Nanobody substitutions against flagellar protein FlgN

The target was flagellar protein FlgN from a Pseudomonadota bacterium.

Target sequence: MGKSNADDAIRFANELHNLLELEFEALKLQKLSEIESIQEKKIPLLEYLNADSIKANVQETDGEADWESFKSIISECKSAHRRNEILVNRRIESIKNALNTLTGENRDDELEMYDKLGKLAQKKNSKGILEA

Starting nanobody, numbered sequentially along the chain: QVQLQESGGGLVQAGGSLRLSCAASGRTASSYLIGWFRQAPGKEREFVAAVSGTGLITYNADSVKGRFTISRDNAKNTVSLQMNSLKPEDTAVYYCAASKGWSGSPSSYAYWGQGTQVTVSS

A model of the two together, with the target as the first chain:
């Protein structure tokens, strides 16, 4: 877990970044089941990346090349996460505005999307390393 | 550079099980996602399952979901595909392949093994 784990941390950060890019595509295409699957896959990556040992290594090794590479990847993850949050919030607002005119199966589909995106917007796991 | 070598193929009756292994060697092999693809005679190579470099993220084709389990042991530099409830339509040459990131497309994989034959008899 200590100093040699910069390579591991970089690997975990890169996998999170890949998931955030897949999430963006799934959001654009409104593929609800893919969006949900991606959230489940993020959990173990975020557990690792949010550990106190990772935070300590980042603080104690400021300027070290491998940990600077890790911080750069995390910065990319923060940007991708913010982009995805913006898209989620825009979609939620669009659905709210449209619900008064939709009926039947179309309304039911949009209500399901609204519920799932609302839960996504509230997930606490997006606050840790993606906000610091 | 990554080198991949499959093992564990063979002949098995329908309903049976096989476990395939992919030995991944090379300086950065543990950073690659490893996927399994299969190709039956006269058909296109198709995605079966993949596991990320950390081993924490897996992907499965719908046709094998619930029957095949992919896993990774970085200490042994191996990726395993446990195949249960095998059907005649699972008969194919199985290949492991390495990629920098997730894709279901064979064209995204830079390194390939030689393949191992799996034959499921009815």
């Amino acid at each position: 877990m200590g100093k040699s784990n910069a390579d591991d941390a970089i690997r975990f950060a890169n996998e999170l970044h890949n998931l955030l890019e897949l999430e963006f595509e799934a959001l654009k295409l409104q593929k609800l089941s893919e969006i949900e699957s991606i959230q489940e896959k993020k959990i173990p990556l975020l557990e690792y990346l949010n550990a106190d040992s990772i935070k300590a290594n980042v603080q104690e090794t400021d300027g070290e090349a491998d940990w600077e590479s890790f911080k750069s990847i995390i910065s990319e993850c923060k940007s991708a996460h913010r982009r995805n949050e913006i898209l989620v919030n825009r979609r939620i607002e669009s659905i709210k505005n449209a619900l008064n005119t939709l009926t039947g199966e179309n309304r039911d589909d949009e209500l399901e999307m609204y519920d799932k995106l609302g839960k996504l917007a509230q997930k606490k796991n997006s606050k840790g390393i993606l906000e610091a | 550079q990554v080198q991949l070598q499959e093992s564990g193929g063979g002949l098995v009756q329908a309903g049976g099980s096989l476990r395939l292994s992919c030995a991944a060697s090379g300086r950065t092999a543990s950073s690659y996602l490893i996927g399994w693809f299969r190709q039956a005679p006269g058909k296109e190579r198709e995605f079966v399952a993949a596991v990320s470099g950390t081993g924490l993220i897996t992907y499965n084709a719908d046709s094998v979901k619930g029957r095949f389990t992919i896993s990774r042991d970085n200490a042994k530099n191996t990726v395993s595909l446990q195949m249960n409830s095998l059907k005649p339509e699972d008969t194919a040459v199985y290949y492991c392949a390495a990629s920098k990131g997730w894709s279901g497309s064979p064209s995204s994989y830079a390194y390939w093994g030689q393949g191992t034959q799996v034959t499921v008899s009815s």

All structures and outcomes described here were predicted by a model, not measured in an experiment.

The first mutant carried Ser31→Tyr in the binder's CDR1, where the serine only grazed target Arg11. For binding to the target, the substitution was predicted to be beneficial, and it became the running best. The tyrosine lay against target Asp7, Ile10 and Arg11 and hydrogen-bonded to Asp7. Its ring probably reached helix surface that serine was too short to cover, outweighing contacts lost with target Lys41 and Leu45.

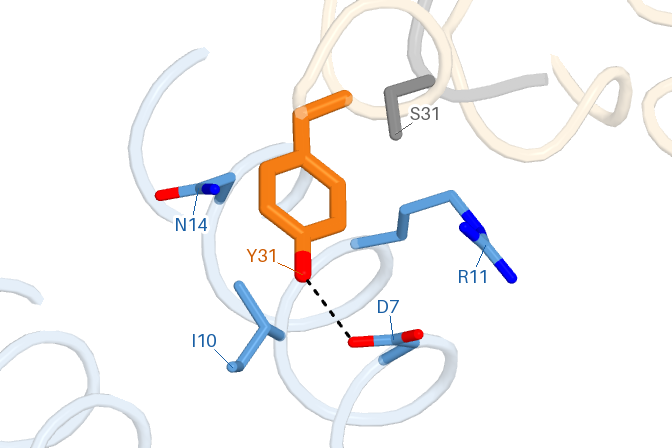
Ser31→Tyr beside target Asp7, Ile10, Arg11 and Asn14, with the old side chain gray, the new one orange and target residues blue. Only one of the repeated predictions is pictured each time, with dashes for its possible hydrogen bonds; some don't hold up in repeat predictions, and the text doesn't count them.

Ser30→Gly was paired with Gly101→Leu in CDR3. Ser30 had touched and hydrogen-bonded to target Arg11, while Gly101 hardly reached target Asn18. Computationally, this mutant bound more favorably than the running best, and both substitutions were kept. Gly30 held Arg11 through its backbone, and Leu101 rested on target Asn18 and Glu21. Binder Asn74 also met Arg11, while Tyr31 lost its contacts with target Asp7. The leucine's added surface may have helped, but neither substitution was tested alone.

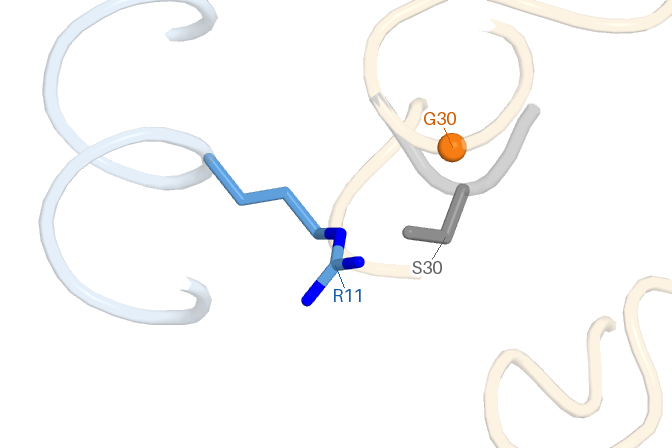
Ser30→Gly beside target Arg11.

In CDR2, Thr54→Glu came with Ile57→Glu. Thr54 had sat against target Arg11, Phe12 and Glu15, hydrogen-bonding to Glu15, and Ile57 against target Glu15, Leu19 and Lys41. The predicted call was a large reduction in binding. The mutant could not be placed reliably, plausibly because Glu15 repelled the new carboxylates and nonpolar contact was lost.

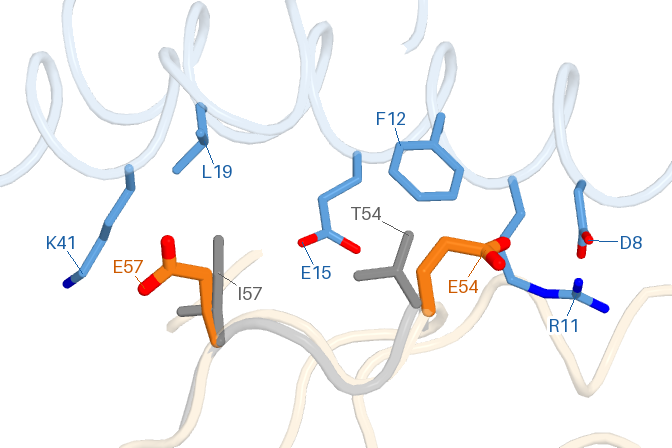
Thr54→Glu and Ile57→Glu laid onto the earlier pose, near target Arg11, Phe12, Glu15, Leu19 and Lys41.

Gly30→Asn replaced the glycine whose backbone bonded to target Arg11. As far as modelled binding went, it was detrimental. The backbone bond survived and binder Tyr31 regained its bond to target Asp7, but binder Asn74 left Arg11. Asparagine added no contact of its own and may have disturbed the local fit.

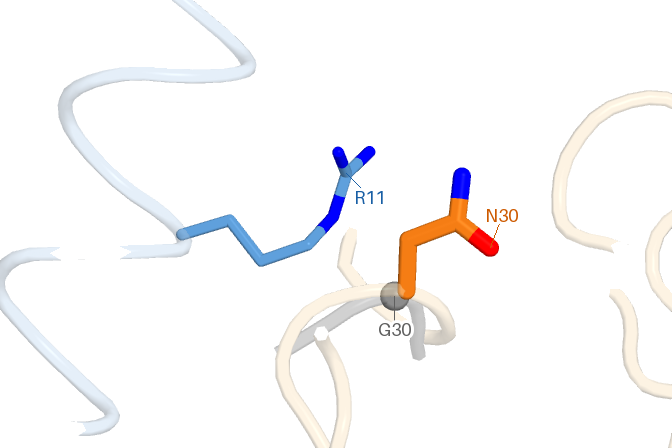
Gly30→Asn beside target Arg11.

Thr54→Leu changed the threonine that lay on target Arg11, Phe12 and Glu15 and bonded to Glu15 through both side chain and backbone. Computationally, the mutant bound far more favorably than the running best, which it replaced. Leucine kept those neighbors and the backbone bond, suggesting that nonpolar bulk beside Phe12 was worth more than the hydroxyl. The pose also shifted: binder Arg27 formed salt bridges with target Asp7 and Asp66, and Tyr31 bonded to Asp7. Some contacts lapsed, including that of binder Gly30 with Arg11.

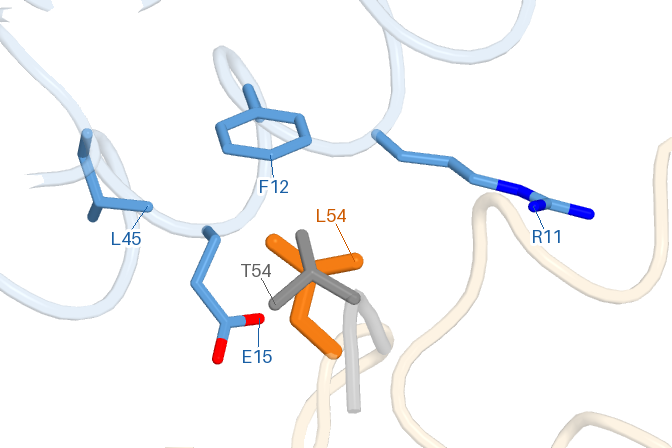
Thr54→Leu among target Arg11, Phe12, Glu15 and Leu45.

Leu101→Tyr enlarged a residue that now rested on target His17 and Asn18. The prediction was reduced binding. Tyrosine kept His17 and hydrogen-bonded to target Glu76, but it left Asn18, as did the backbone of binder Lys100. The new bond apparently did not repay the looser hold on Asn18.

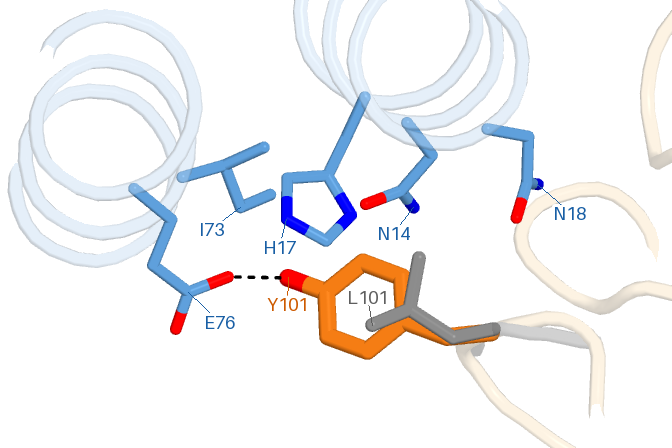
Leu101→Tyr near target His17, Asn18 and Glu76.

Leu54→Arg was combined with Leu56→Arg. Leu54 had covered target Arg11, Phe12 and Glu15, while Leu56 touched target Glu15 and Leu45 and made backbone bonds to Glu15 and Lys41. For predicted binding, the pair was severely detrimental. No dependable pose emerged, perhaps because long, positively charged side chains suited neither the nonpolar patch nor target Arg11 and Lys41 nearby.

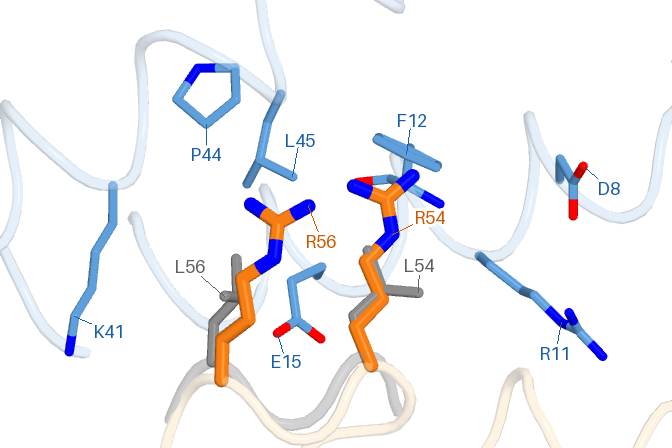
Leu54→Arg and Leu56→Arg laid onto the earlier pose, near target Arg11, Phe12, Glu15, Lys41 and Leu45.

Trp102→Phe altered a CDR3 residue whose backbone hydrogen-bonded to target Asn18. In the model, the mutant bound comparably to the running best, which was retained. Phenylalanine made the same backbone bond, so the larger ring probably contributed little.

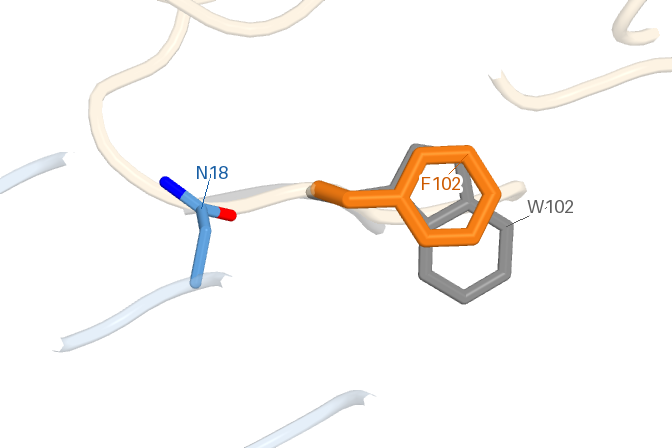
Trp102→Phe beside target Asn18.

Ser105→Gln and Ser107→Glu changed two CDR3 serines that had no lasting contact with the target. The predicted call was essentially no change in binding, and neither was kept. Binder Arg27 picked up a contact with target Gly2, but the new side chains stayed outside the interface, which likely explained the result.

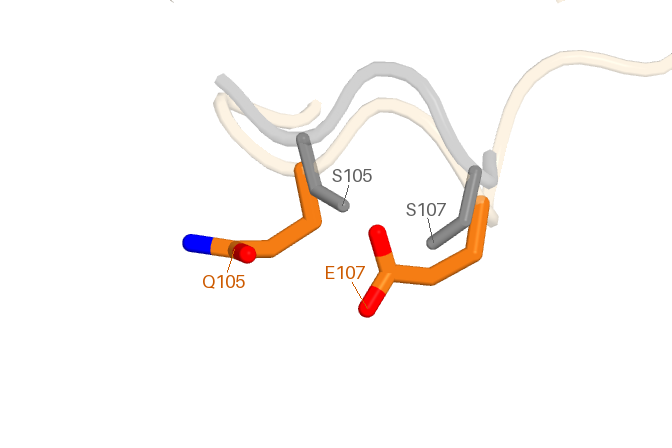
Ser105→Gln and Ser107→Glu, with no target residue close enough to draw.

Ser52→Tyr came with Ile57→Thr. The serine had hydrogen-bonded to target Glu15, and the isoleucine lay on target Asn18 and Leu19. Where binding was concerned, the pair was predicted to be strongly detrimental. The model found no convincing placement. A ring may have been too large for the serine's space, and threonine offered Leu19 less nonpolar surface, but the effects could not be separated.

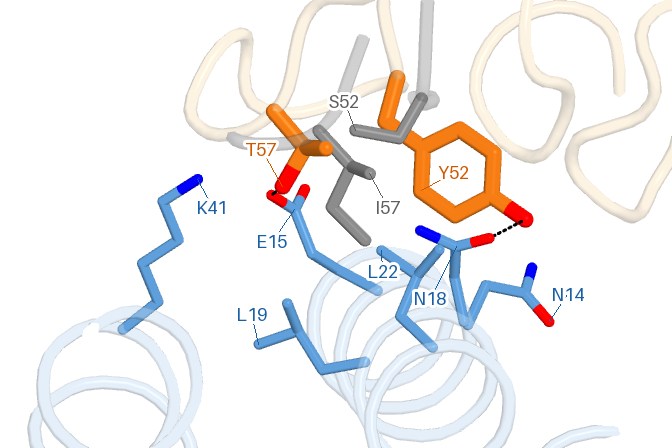
Ser52→Tyr and Ile57→Thr near target Glu15, Asn18 and Leu19.

Leu54→Gln put a polar amide where leucine met target Arg11, Phe12 and Glu15. Computationally, this binder bound far less favorably than the running best. Glutamine still touched Arg11 and Glu15 and kept the backbone bond, but it lost Phe12. This pointed to hydrophobic contact with that ring as an important part of leucine's contribution.

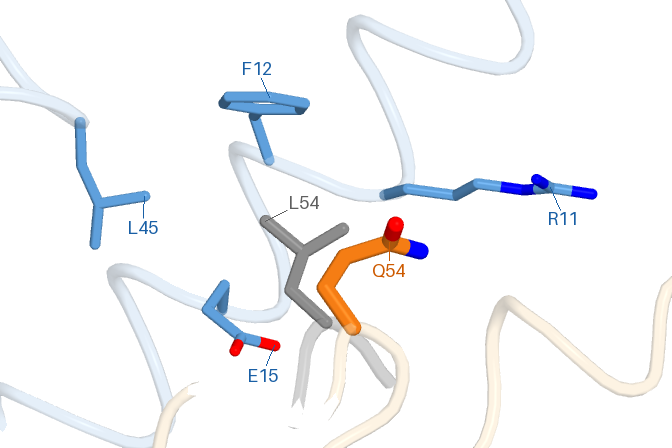
Leu54→Gln among target Arg11, Phe12, Glu15 and Leu45.

Leu54→Ile and Ile57→Thr changed the residues lying on target Arg11, Phe12 and Glu15 and on target Asn18 and Leu19, respectively. The prediction was greatly reduced binding. Ile54 kept its neighbors, and Thr57 traded its contacts for a hydrogen bond to Glu15. However, binder residues 53, 54 and 56 lost their backbone bonds to Glu15, and Leu56 also lost its bond to target Lys41. Branching close to the backbone at position 54 may have distorted the loop, though Thr57 could equally have been responsible.

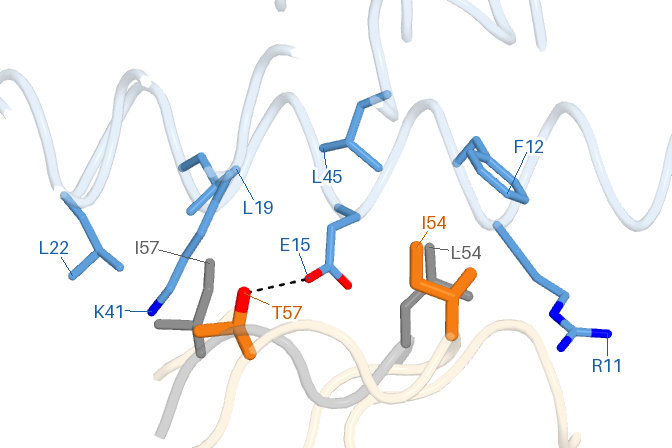
Leu54→Ile and Ile57→Thr near target Arg11, Phe12, Glu15, Leu19 and Lys41.

Arg27→Asn was paired with Ser52→His. Arg27 had formed salt bridges with target Asp7 and Asp66, and Ser52 had bonded to target Glu15. In terms of computed binding, the pair was highly detrimental. The pose was too uncertain to assign contacts. Loss of the positive charge, crowding beside Glu15, or both could have been the cause.

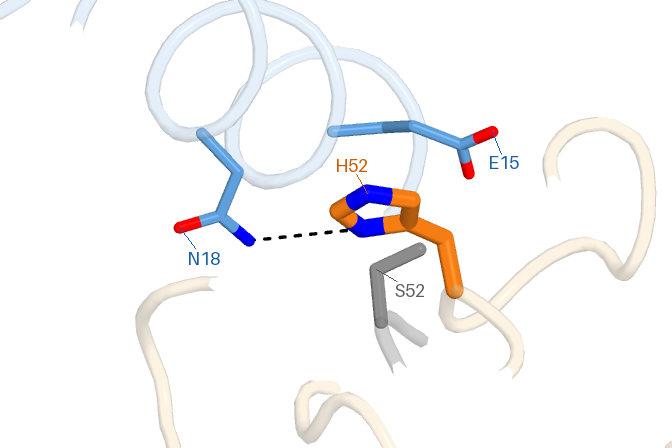
Ser52→His beside target Glu15 and Asn18.

Leu101→Ile reshaped the side chain on target His17 and Asn18. The modelled mutant bound about as well as the running best and was not carried forward. Isoleucine kept both contacts and added target Glu21, suggesting that this site accepted either aliphatic shape.

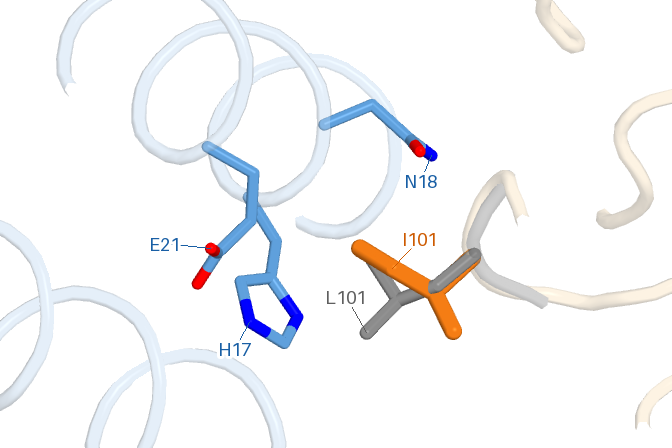
Leu101→Ile beside target His17, Asn18 and Glu21.

Leu56→Trp and Ile57→Tyr put aromatic rings where leucine had touched target Glu15 and Leu45, and isoleucine target Asn18 and Leu19. The predicted call was a large drop in binding. Trp56 additionally reached target Phe12 and Pro44, and Tyr57 spread onto target Glu15, Leu22 and Lys41. Yet the backbone bond from position 56 to Lys41 disappeared, as did the salt bridge from binder Arg27 to target Asp7. The bulk may have strained the fit, but the contacts did not fully explain so large an effect.

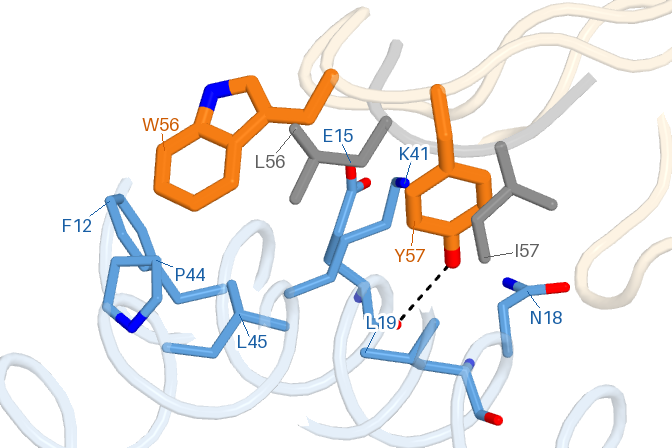
Leu56→Trp and Ile57→Tyr near target Phe12, Glu15, Leu19, Lys41, Pro44 and Leu45.

Tyr31→Phe removed the hydroxyl from a residue that lay on target Asp7, Ile10 and Arg11 and bonded to Asp7 and, through its backbone, Asn14. For binding to the target, this was predicted to be detrimental. The pose shifted, Phe31 only brushed Asn14, and binder Lys100 and Leu101 lost their hold on target Asn18. The hydroxyl probably helped anchor the ring along the helix.

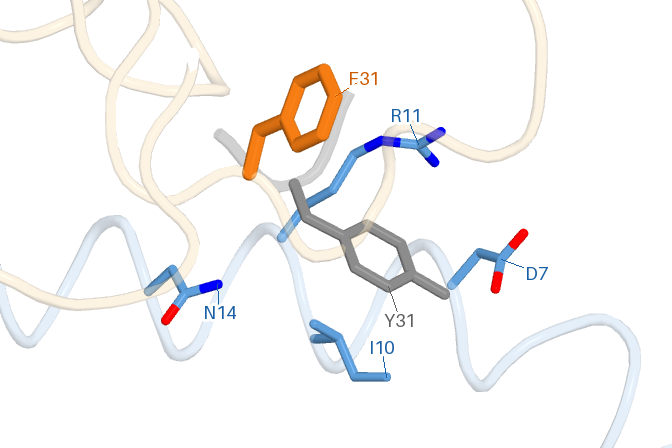
Tyr31→Phe near target Asp7, Ile10, Arg11 and Asn14.

Gly55→Tyr added a ring at a CDR2 position that had scarcely contacted target Glu15. Computationally, the mutant bound far less favorably than the running best. It had no reliable pose, possibly because the turn needed glycine's backbone freedom or had no room for tyrosine.

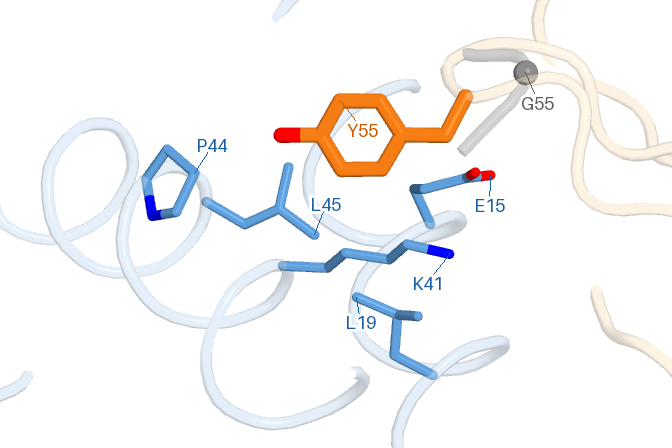
Gly55→Tyr near target Glu15, Leu19, Lys41, Pro44 and Leu45.

The best design overall carried Ser30→Gly, Ser31→Tyr, Thr54→Leu and Gly101→Leu. It was predicted to bind far better than the starting nanobody, with a confidently modelled interface.

Final sequence: QVQLQESGGGLVQAGGSLRLSCAASGRTAGYYLIGWFRQAPGKEREFVAAVSGLGLITYNADSVKGRFTISRDNAKNTVSLQMNSLKPEDTAVYYCAASKLWSGSPSSYAYWGQGTQVTVSS

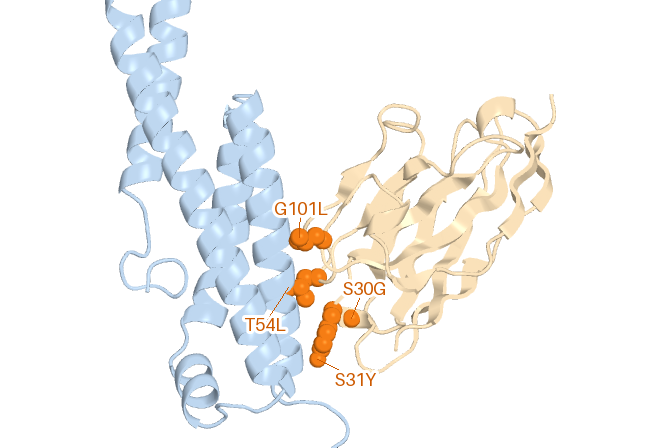
The final complex, with the target pale blue, the binder pale orange and side chains that differ from the start as orange spheres.

The predictions favored a binder whose CDR2 held target Glu15 through Ser52 and the backbone of residues 53, 54 and 56, with leucine at 54 covering target Phe12. They favored keeping Ser52 and Gly55 small and Leu56 and Ile57 aliphatic, although positions 52, 56 and 57 were only changed in double mutants. In CDR1, they preferred tyrosine at 31, with both its ring and its hydroxyl, and glycine over asparagine at 30, while Arg27 supplied a positive charge facing target Asp7 and Asp66. In CDR3, leucine or isoleucine at 101 suited target His17 and Asn18, and positions 102, 105 and 107 tolerated the substitutions tried. The predictions argued against glutamine at 54, tyrosine at 101, and added charge or aromatic bulk in CDR2, even where that bulk touched more of the target.